Mutating a helical minibinder against a commelinid ubiquitinyl hydrolase 1

The target, ubiquitinyl hydrolase 1 from commelinids, had the sequence: MLLLPFSLKKCNFFLSFFIFFLYKKRLVLYGLVELKVNGDGNCQFRALSDQFYRTPEHHRFVRQQVLKQVSILESHPEIYAGYVPMDYKEYLKKMSKSGEWGDHVTLQAAADSYGVKVFILTSFKDTCYIEILPAVEKSRRVICLSFWAEVHYNSIYPEGELPVLENKKKSWWPF

The starting design, a minibinder of 77 residues, had the sequence: SRAELARALRAPMEASDRVYDYLSREYGLRPGPGYMAQVEDVIENADPEDPRDRRLIALVRAFTRAADRYLEVLEAQ

The site centred on a target helix bearing F13, F14, F17, F18, F20 and F21, flanked by K10, K24 and K25. Nearby lay the target's strand residues E34 and W148 and loop residues K36, W172, W173 and P174. All three binder helices met this surface. Each trial mutated the best design so far, here called the template. All structures and binding outcomes were computed, and none was tested by experiment.

Trial 1 changed M to I at position 13, in helix 1 against target F14, and D to Y at position 47, a loop site without steady target contact. The pair was predicted to be tolerated, with no gain, and the template was kept. Isoleucine still met F14, suggesting that another hydrophobic side chain could serve there, while the tyrosine found no partner.

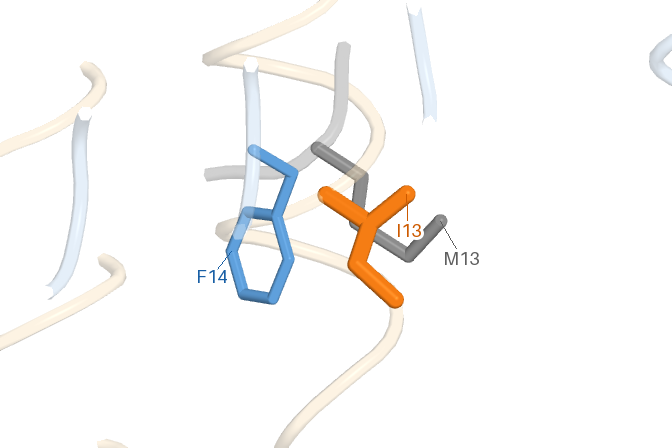
M to I at position 13 beside target F14, with the old side chain gray, the new one orange and target residues blue. Here and below, any dashes link polar atoms that lie close in one sampled model; the text goes by what most predictions agree on, which may be fewer bonds.

Trial 2 changed P to A at position 12, next to target F14, and T to L at position 64, where helix 3 met target F21 and P174. Predicted affinity rose, and the variant became the template. Alanine kept the F14 contact, leucine added target W173 and F175, and binder E44 gained hydrogen bonds to the same target loop. Leucine plausibly suited these aromatic surroundings better than polar threonine, but removing a proline may also have steadied helix 1.

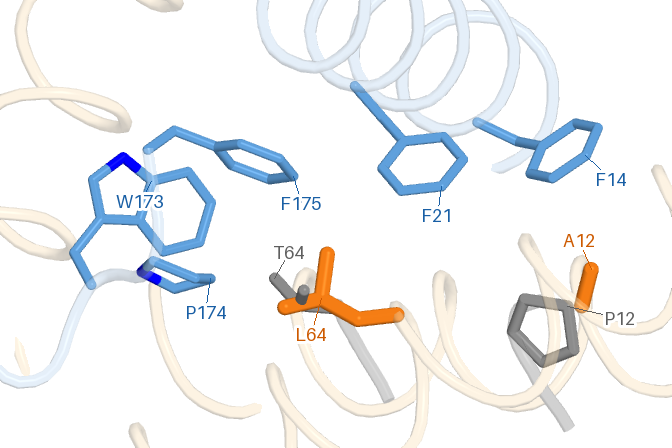
T to L at position 64 and P to A at position 12, with target F14, F21, W173, P174 and F175.

Trial 3 changed S to A at position 16, V to I at position 19 and D to E at position 68. The serine had touched target F14, the valine F13 and F17, and the aspartate F21 and, through a salt bridge, K25. Predicted affinity held level, so none was adopted. Alanine added target F13 and the others kept their partners, as might be expected of conservative replacements.

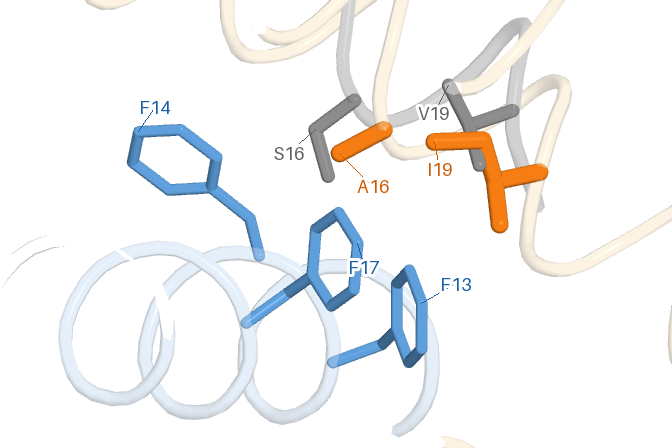
S to A at position 16 and V to I at position 19, with target F13, F14 and F17.

Trial 4 changed D to T at position 17, beside target K10, E to Q at position 44, and I to L at position 57, against target W172. The helix 2 glutamate had formed salt bridges with target K24 and K36 and hydrogen bonds with S171 and W173. Predicted affinity fell, and the variant was dropped. Threonine and leucine kept their neighbours, but glutamine merely rested against K36. Loss of the charge at 44 was the likeliest cause, though it was not isolated.

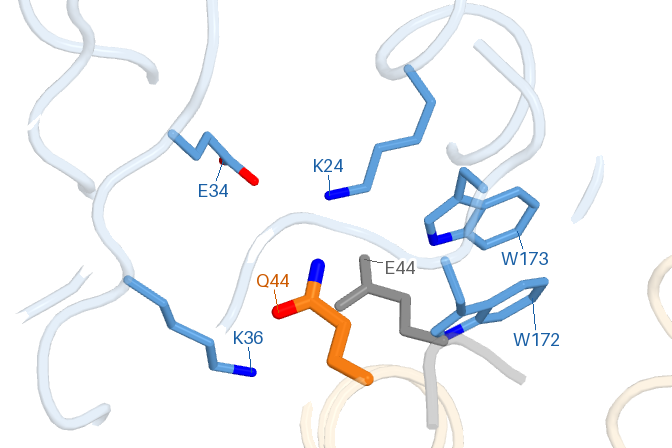
E to Q at position 44, with target K24, E34, K36, W172 and W173.

Trial 5 changed I to N at position 43, which had nestled among target F17, W172 and W173, and A to T at position 46, in the loop touching W172. The combination was predicted to be damaging and was set aside. Threonine stayed on W172, whereas asparagine left F17 and W172 and hydrogen-bonded to target S171. That bond probably could not repay the loss of hydrophobic packing.

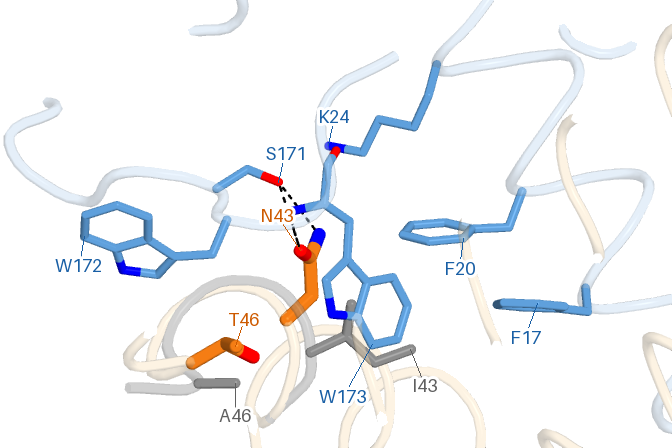
I to N at position 43 and A to T at position 46, with target F17, F20, K24, S171, W172 and W173.

Trial 6 changed A to V at position 46, against target W172, and F to L at position 63, where the helix 3 ring had touched target F14, F17, F18 and F21. Predicted affinity barely moved, and the template stood. Valine retained W172, but leucine reached only F17. The phenylalanine apparently contributed less than its broad reach suggested.

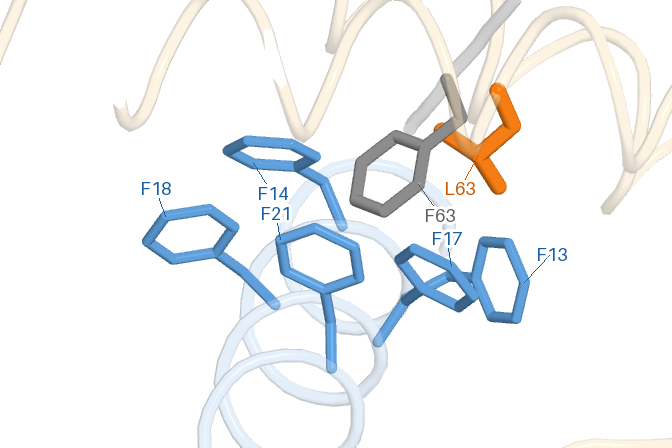
F to L at position 63, with target F13, F14, F17, F18 and F21.

Trial 7 changed S to A at position 16, beside target F14, A to L at position 37, a helix 2 site without steady contact, and E to D at position 44, the partner of target K24, K36, S171 and W173. Predicted affinity rose sharply, and all three mutations entered the template. Leucine reached target W148, V151 and H152, and binder M36 gained F20 and V151. Aspartate kept the K36 salt bridge and made a backbone hydrogen bond with target K170, while alanine added F13. Since alanine at 16 had brought no gain in trial 3, the new hydrophobic patch was the most plausible explanation, although the aspartate may have contributed.

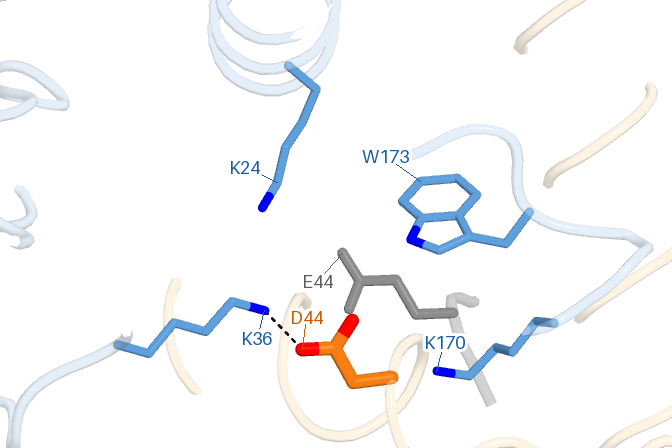
E to D at position 44, with target K24, K36, K170 and W173.

Trial 8 changed E to Q at position 40 and I to Q at position 43. The glutamate had lain against target F20 and W148 and formed salt bridges with K24 and K36, and the isoleucine had met F17, W172 and W173. A steep fall in predicted affinity ruled the variant out. The salt bridges vanished, position 43 lost W172, and binder M36 and L37 lost V151. Removing a complementary charge and placing an amide among aromatic rings could both have been costly.

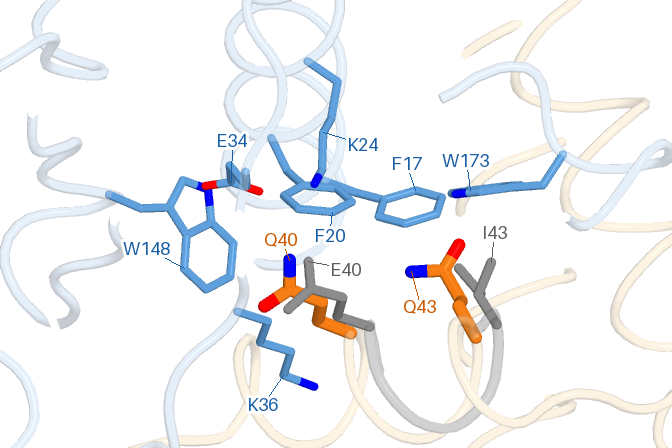
E to Q at position 40 and I to Q at position 43, with target F17, F20, K24, E34, K36, W148 and W173.

Trial 9 changed M to T at position 13, Y to K at position 35 in helix 2, and I to L at position 57. The old residues had touched target F14, F13 and W172, respectively. The set was predicted to be severely damaging and was discarded. No reliable binding arrangement emerged, leaving no new contacts to interpret. Polar or charged groups facing the phenylalanines may have been responsible, but the leucine could not be excluded.

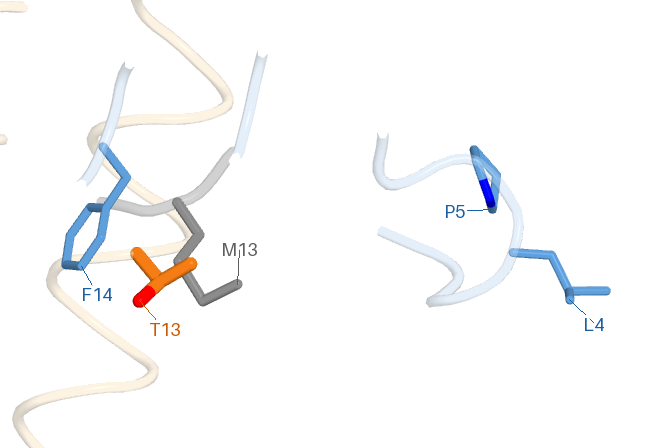
M to T at position 13, with target L4, P5 and F14.

Trial 10 changed F to Y at position 63, among target F14, F17, F18 and F21, and L to Y at position 71, where helix 3 met target F18, F21, L22 and K25. Both were predicted to be tolerated together, without displacing the template. The tyrosine at 63 kept F17 and F21, and that at 71 only F18. The contacts did not explain why this narrower packing sufficed.

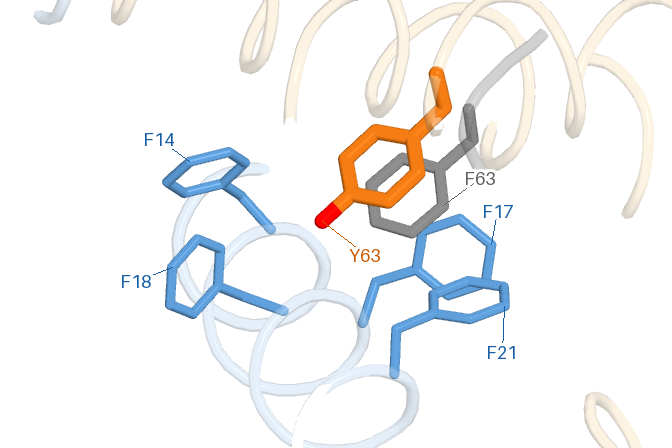
F to Y at position 63, with target F14, F17, F18 and F21.

Trial 11 changed L to I at position 9, in helix 1 against target F14, and F to Q at position 63, within the same phenylalanine cluster. Predicted affinity was essentially unchanged, and the template remained. Isoleucine made no steady contact and glutamine touched only target F17. Having accepted leucine, tyrosine and glutamine, position 63 appeared not to depend on an aromatic ring.

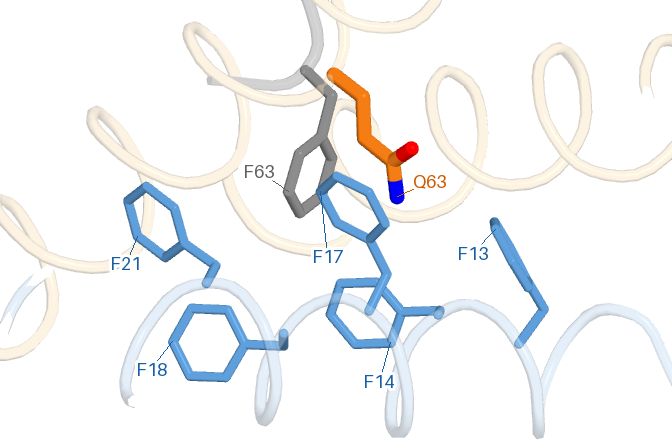
F to Q at position 63, with target F13, F14, F17, F18 and F21.

Trial 12 combined F to Y at position 63, in that cluster, with A to D at position 67, where the helix 3 methyl group had sat against target F18 and F21. Predicted affinity dropped heavily, and the variant was rejected. It could not be placed on the target with confidence. Because the tyrosine had been tolerated in trial 10, suspicion fell on the aspartate, whose charge would be expensive to bury between aromatic rings.

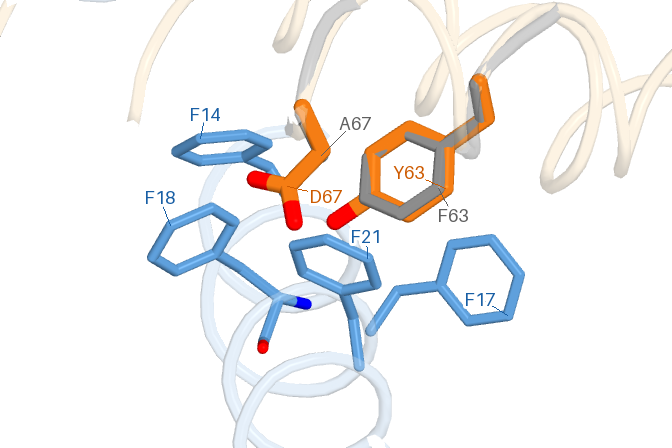
F to Y at position 63 and A to D at position 67, laid onto the template's pose, with target F14, F17, F18 and F21.

Trial 13 changed R to K at position 10, a helix 1 site with no steady contact, D to E at position 17, beside target K10, and A to Q at position 67, against target F18 and F21. The result was predicted to be strongly damaging and was not retained. Lysine found no partner, while glutamate touched target F6 and formed a salt bridge with K10. Glutamine hydrogen-bonded to the F18 backbone but lost F21, and binder L71 lost F21 and K25. A larger polar residue may have wedged helix 3 away, though the other mutations could share the blame.

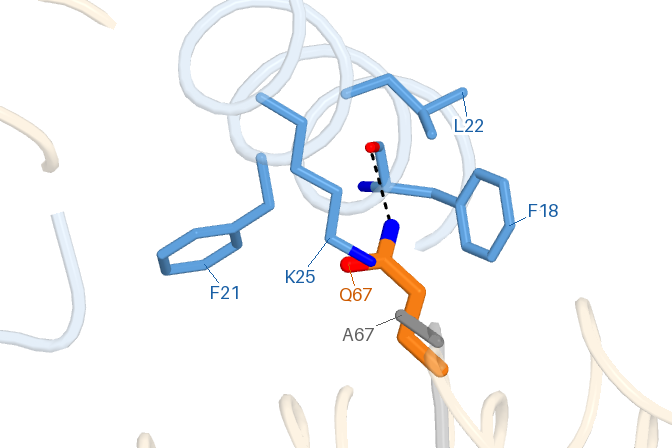
A to Q at position 67, with target F18, F21, L22 and K25.

Trial 14 changed L to M at position 23 and Y to E at position 35, both against target F13, and L to I at position 64, against target F21, W173 and P174. Predicted affinity fell far below that of the template, which was kept. The complex had no dependable pose. As in trial 9, a charge had replaced the tyrosine beside F13, making position 35 a shared suspect, although branching close to the backbone at 64 might also have disturbed packing.

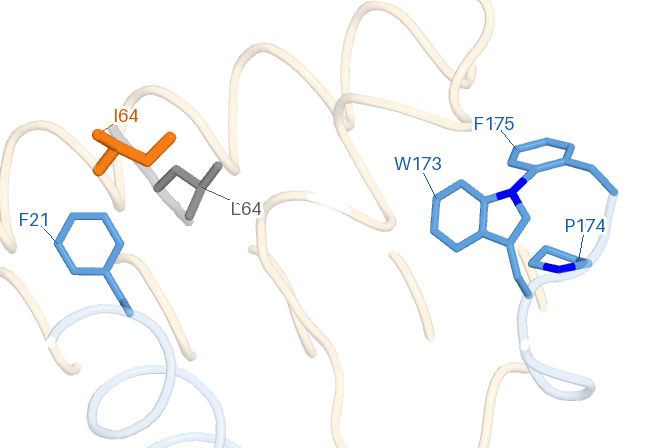
L to I at position 64, with target F21, W173, P174 and F175.

Trial 15 changed L to Q at position 37, I to N at position 43 and D to E at position 68. The leucine had covered target W148, V151 and H152, the isoleucine had met F17, W172 and W173, and the aspartate had paired with K25. A large loss of predicted affinity excluded the variant. Glutamine held only H152 and asparagine lost F17, while glutamate kept the salt bridge. With that glutamate tolerated in trial 3, the weakened hydrophobic packing of helix 2 was the probable cause.

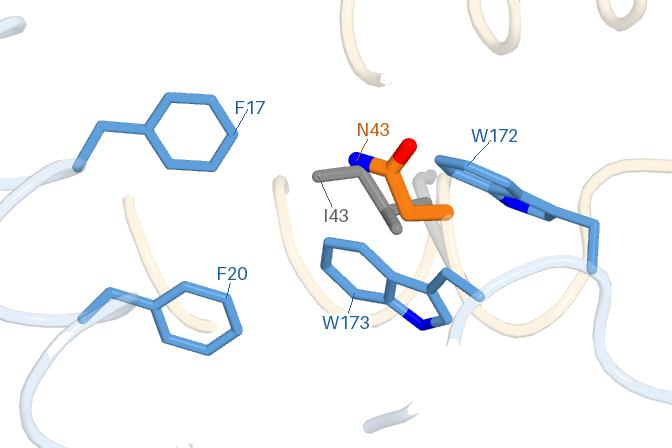
I to N at position 43, with target F17, F20, W172 and W173.

Trial 16 changed Y to W at position 20, E to Q at position 40 and L to I at position 71. The tyrosine had touched target K10 and F13, the glutamate had bridged K24 and K36 while lying near the like-charged E34, and the leucine had met F18, F21, L22 and K25. Predicted affinity declined, so the template stayed. Tryptophan kept only F13, binder D21 lost its salt bridge to K10, and isoleucine kept only F18 and F21. Glutamine exchanged its salt bridges for a hydrogen bond to E34. Together with trial 8, this suggested that attraction to the lysines outweighed repulsion from E34.

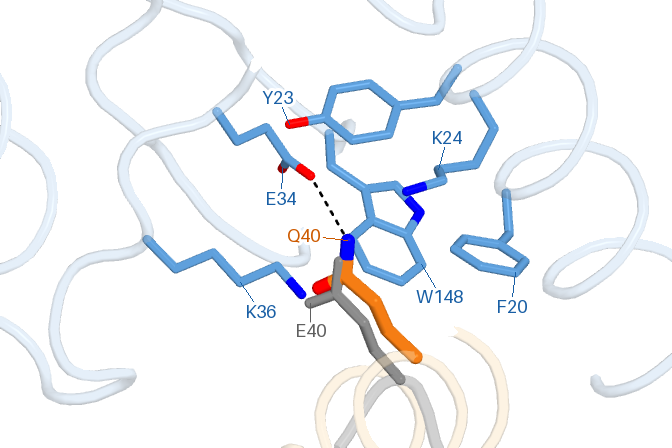
E to Q at position 40, with target F20, Y23, K24, E34, K36 and W148.

Trial 17 changed R to K at position 10, which lacked steady contact, and A to V at position 46, against target W172. The pair was predicted to be highly damaging and was not carried forward. Lysine remained unpartnered, valine stayed on W172, and binder M36 lost target V151, changes too small to explain the result. Valine had been tolerated on an earlier template in trial 6, whereas the lysine also appeared in trial 13. The arginine may therefore have mattered indirectly, further clouding the role of glutamine at 67.

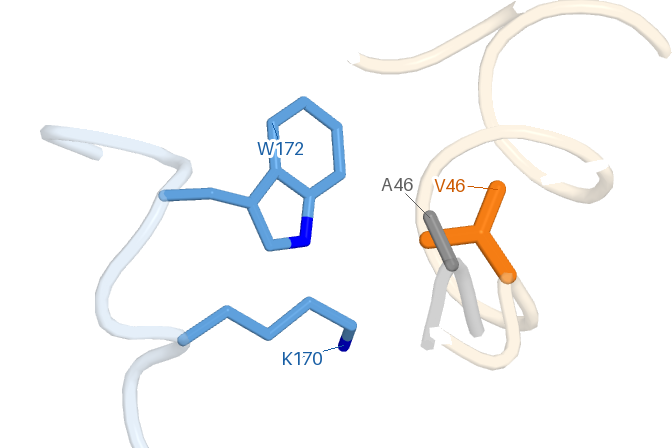
A to V at position 46, with target K170 and W172.

Trial 18 changed N to W at position 45, which had only grazed target K170, together with A to T at position 46 and R to L at position 61, both against target W172. Predicted affinity went down, and the template was retained. Tryptophan still only brushed K170, leucine stayed on W172, and threonine added a hydrogen bond to it. Binder M36 lost target V151 and binder V60 lost W173, so the added bulk may have shifted the surrounding packing.

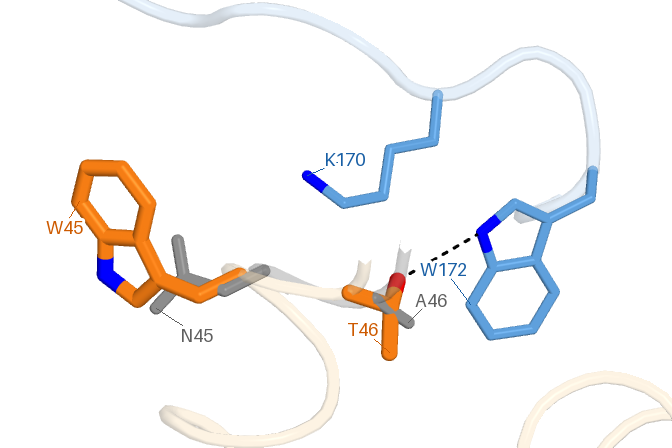
A to T at position 46 and N to W at position 45, with target K170 and W172.

The best design was the template from trial 7, with a confidently modelled interface and far higher predicted affinity than the start. It carried P to A at position 12, S to A at position 16, A to L at position 37, E to D at position 44 and T to L at position 64.

Its sequence was: SRAELARALRAAMEAADRVYDYLSREYGLRPGPGYMLQVEDVIDNADPEDPRDRRLIALVRAFLRAADRYLEVLEAQ

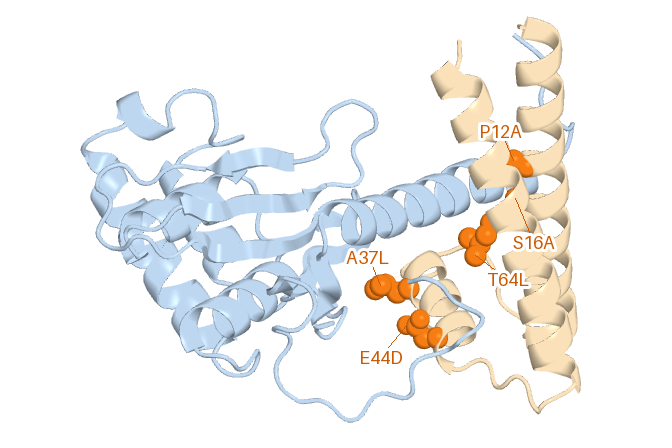
The whole final complex, with the target pale blue, the binder pale orange and side chains that differ from the start as orange spheres.

The predictions favored broad hydrophobic coverage of this target's aromatic surface, with acidic residues facing its lysines. Because mutations were made in groups, the preferences at individual positions remained inferences. Helix 2 appeared to carry much of the interface, with binder M36 and L37 on the target's W148 and V151 patch, binder I43 among target F17, W172 and W173, and binder Y35 against target F13. On helix 3, the predictions favored leucine at 64 against target F21 and the tryptophan-bearing loop, and a small nonpolar residue at 67. Acidic side chains were favored at 40, facing target K24 and K36, and at 44, facing K36.

Position 63 accepted varied side chains, and positions 9, 13, 19 and 68 accepted conservative ones. The predictions argued against charge at 35 or 67, amides at 37 or 43, and neutralizing 40 or 44. They also counselled caution over replacing the arginine at 10 or enlarging the alanine at 46, and new hydrogen bonds did not rescue variants that gave up hydrophobic packing or salt bridges.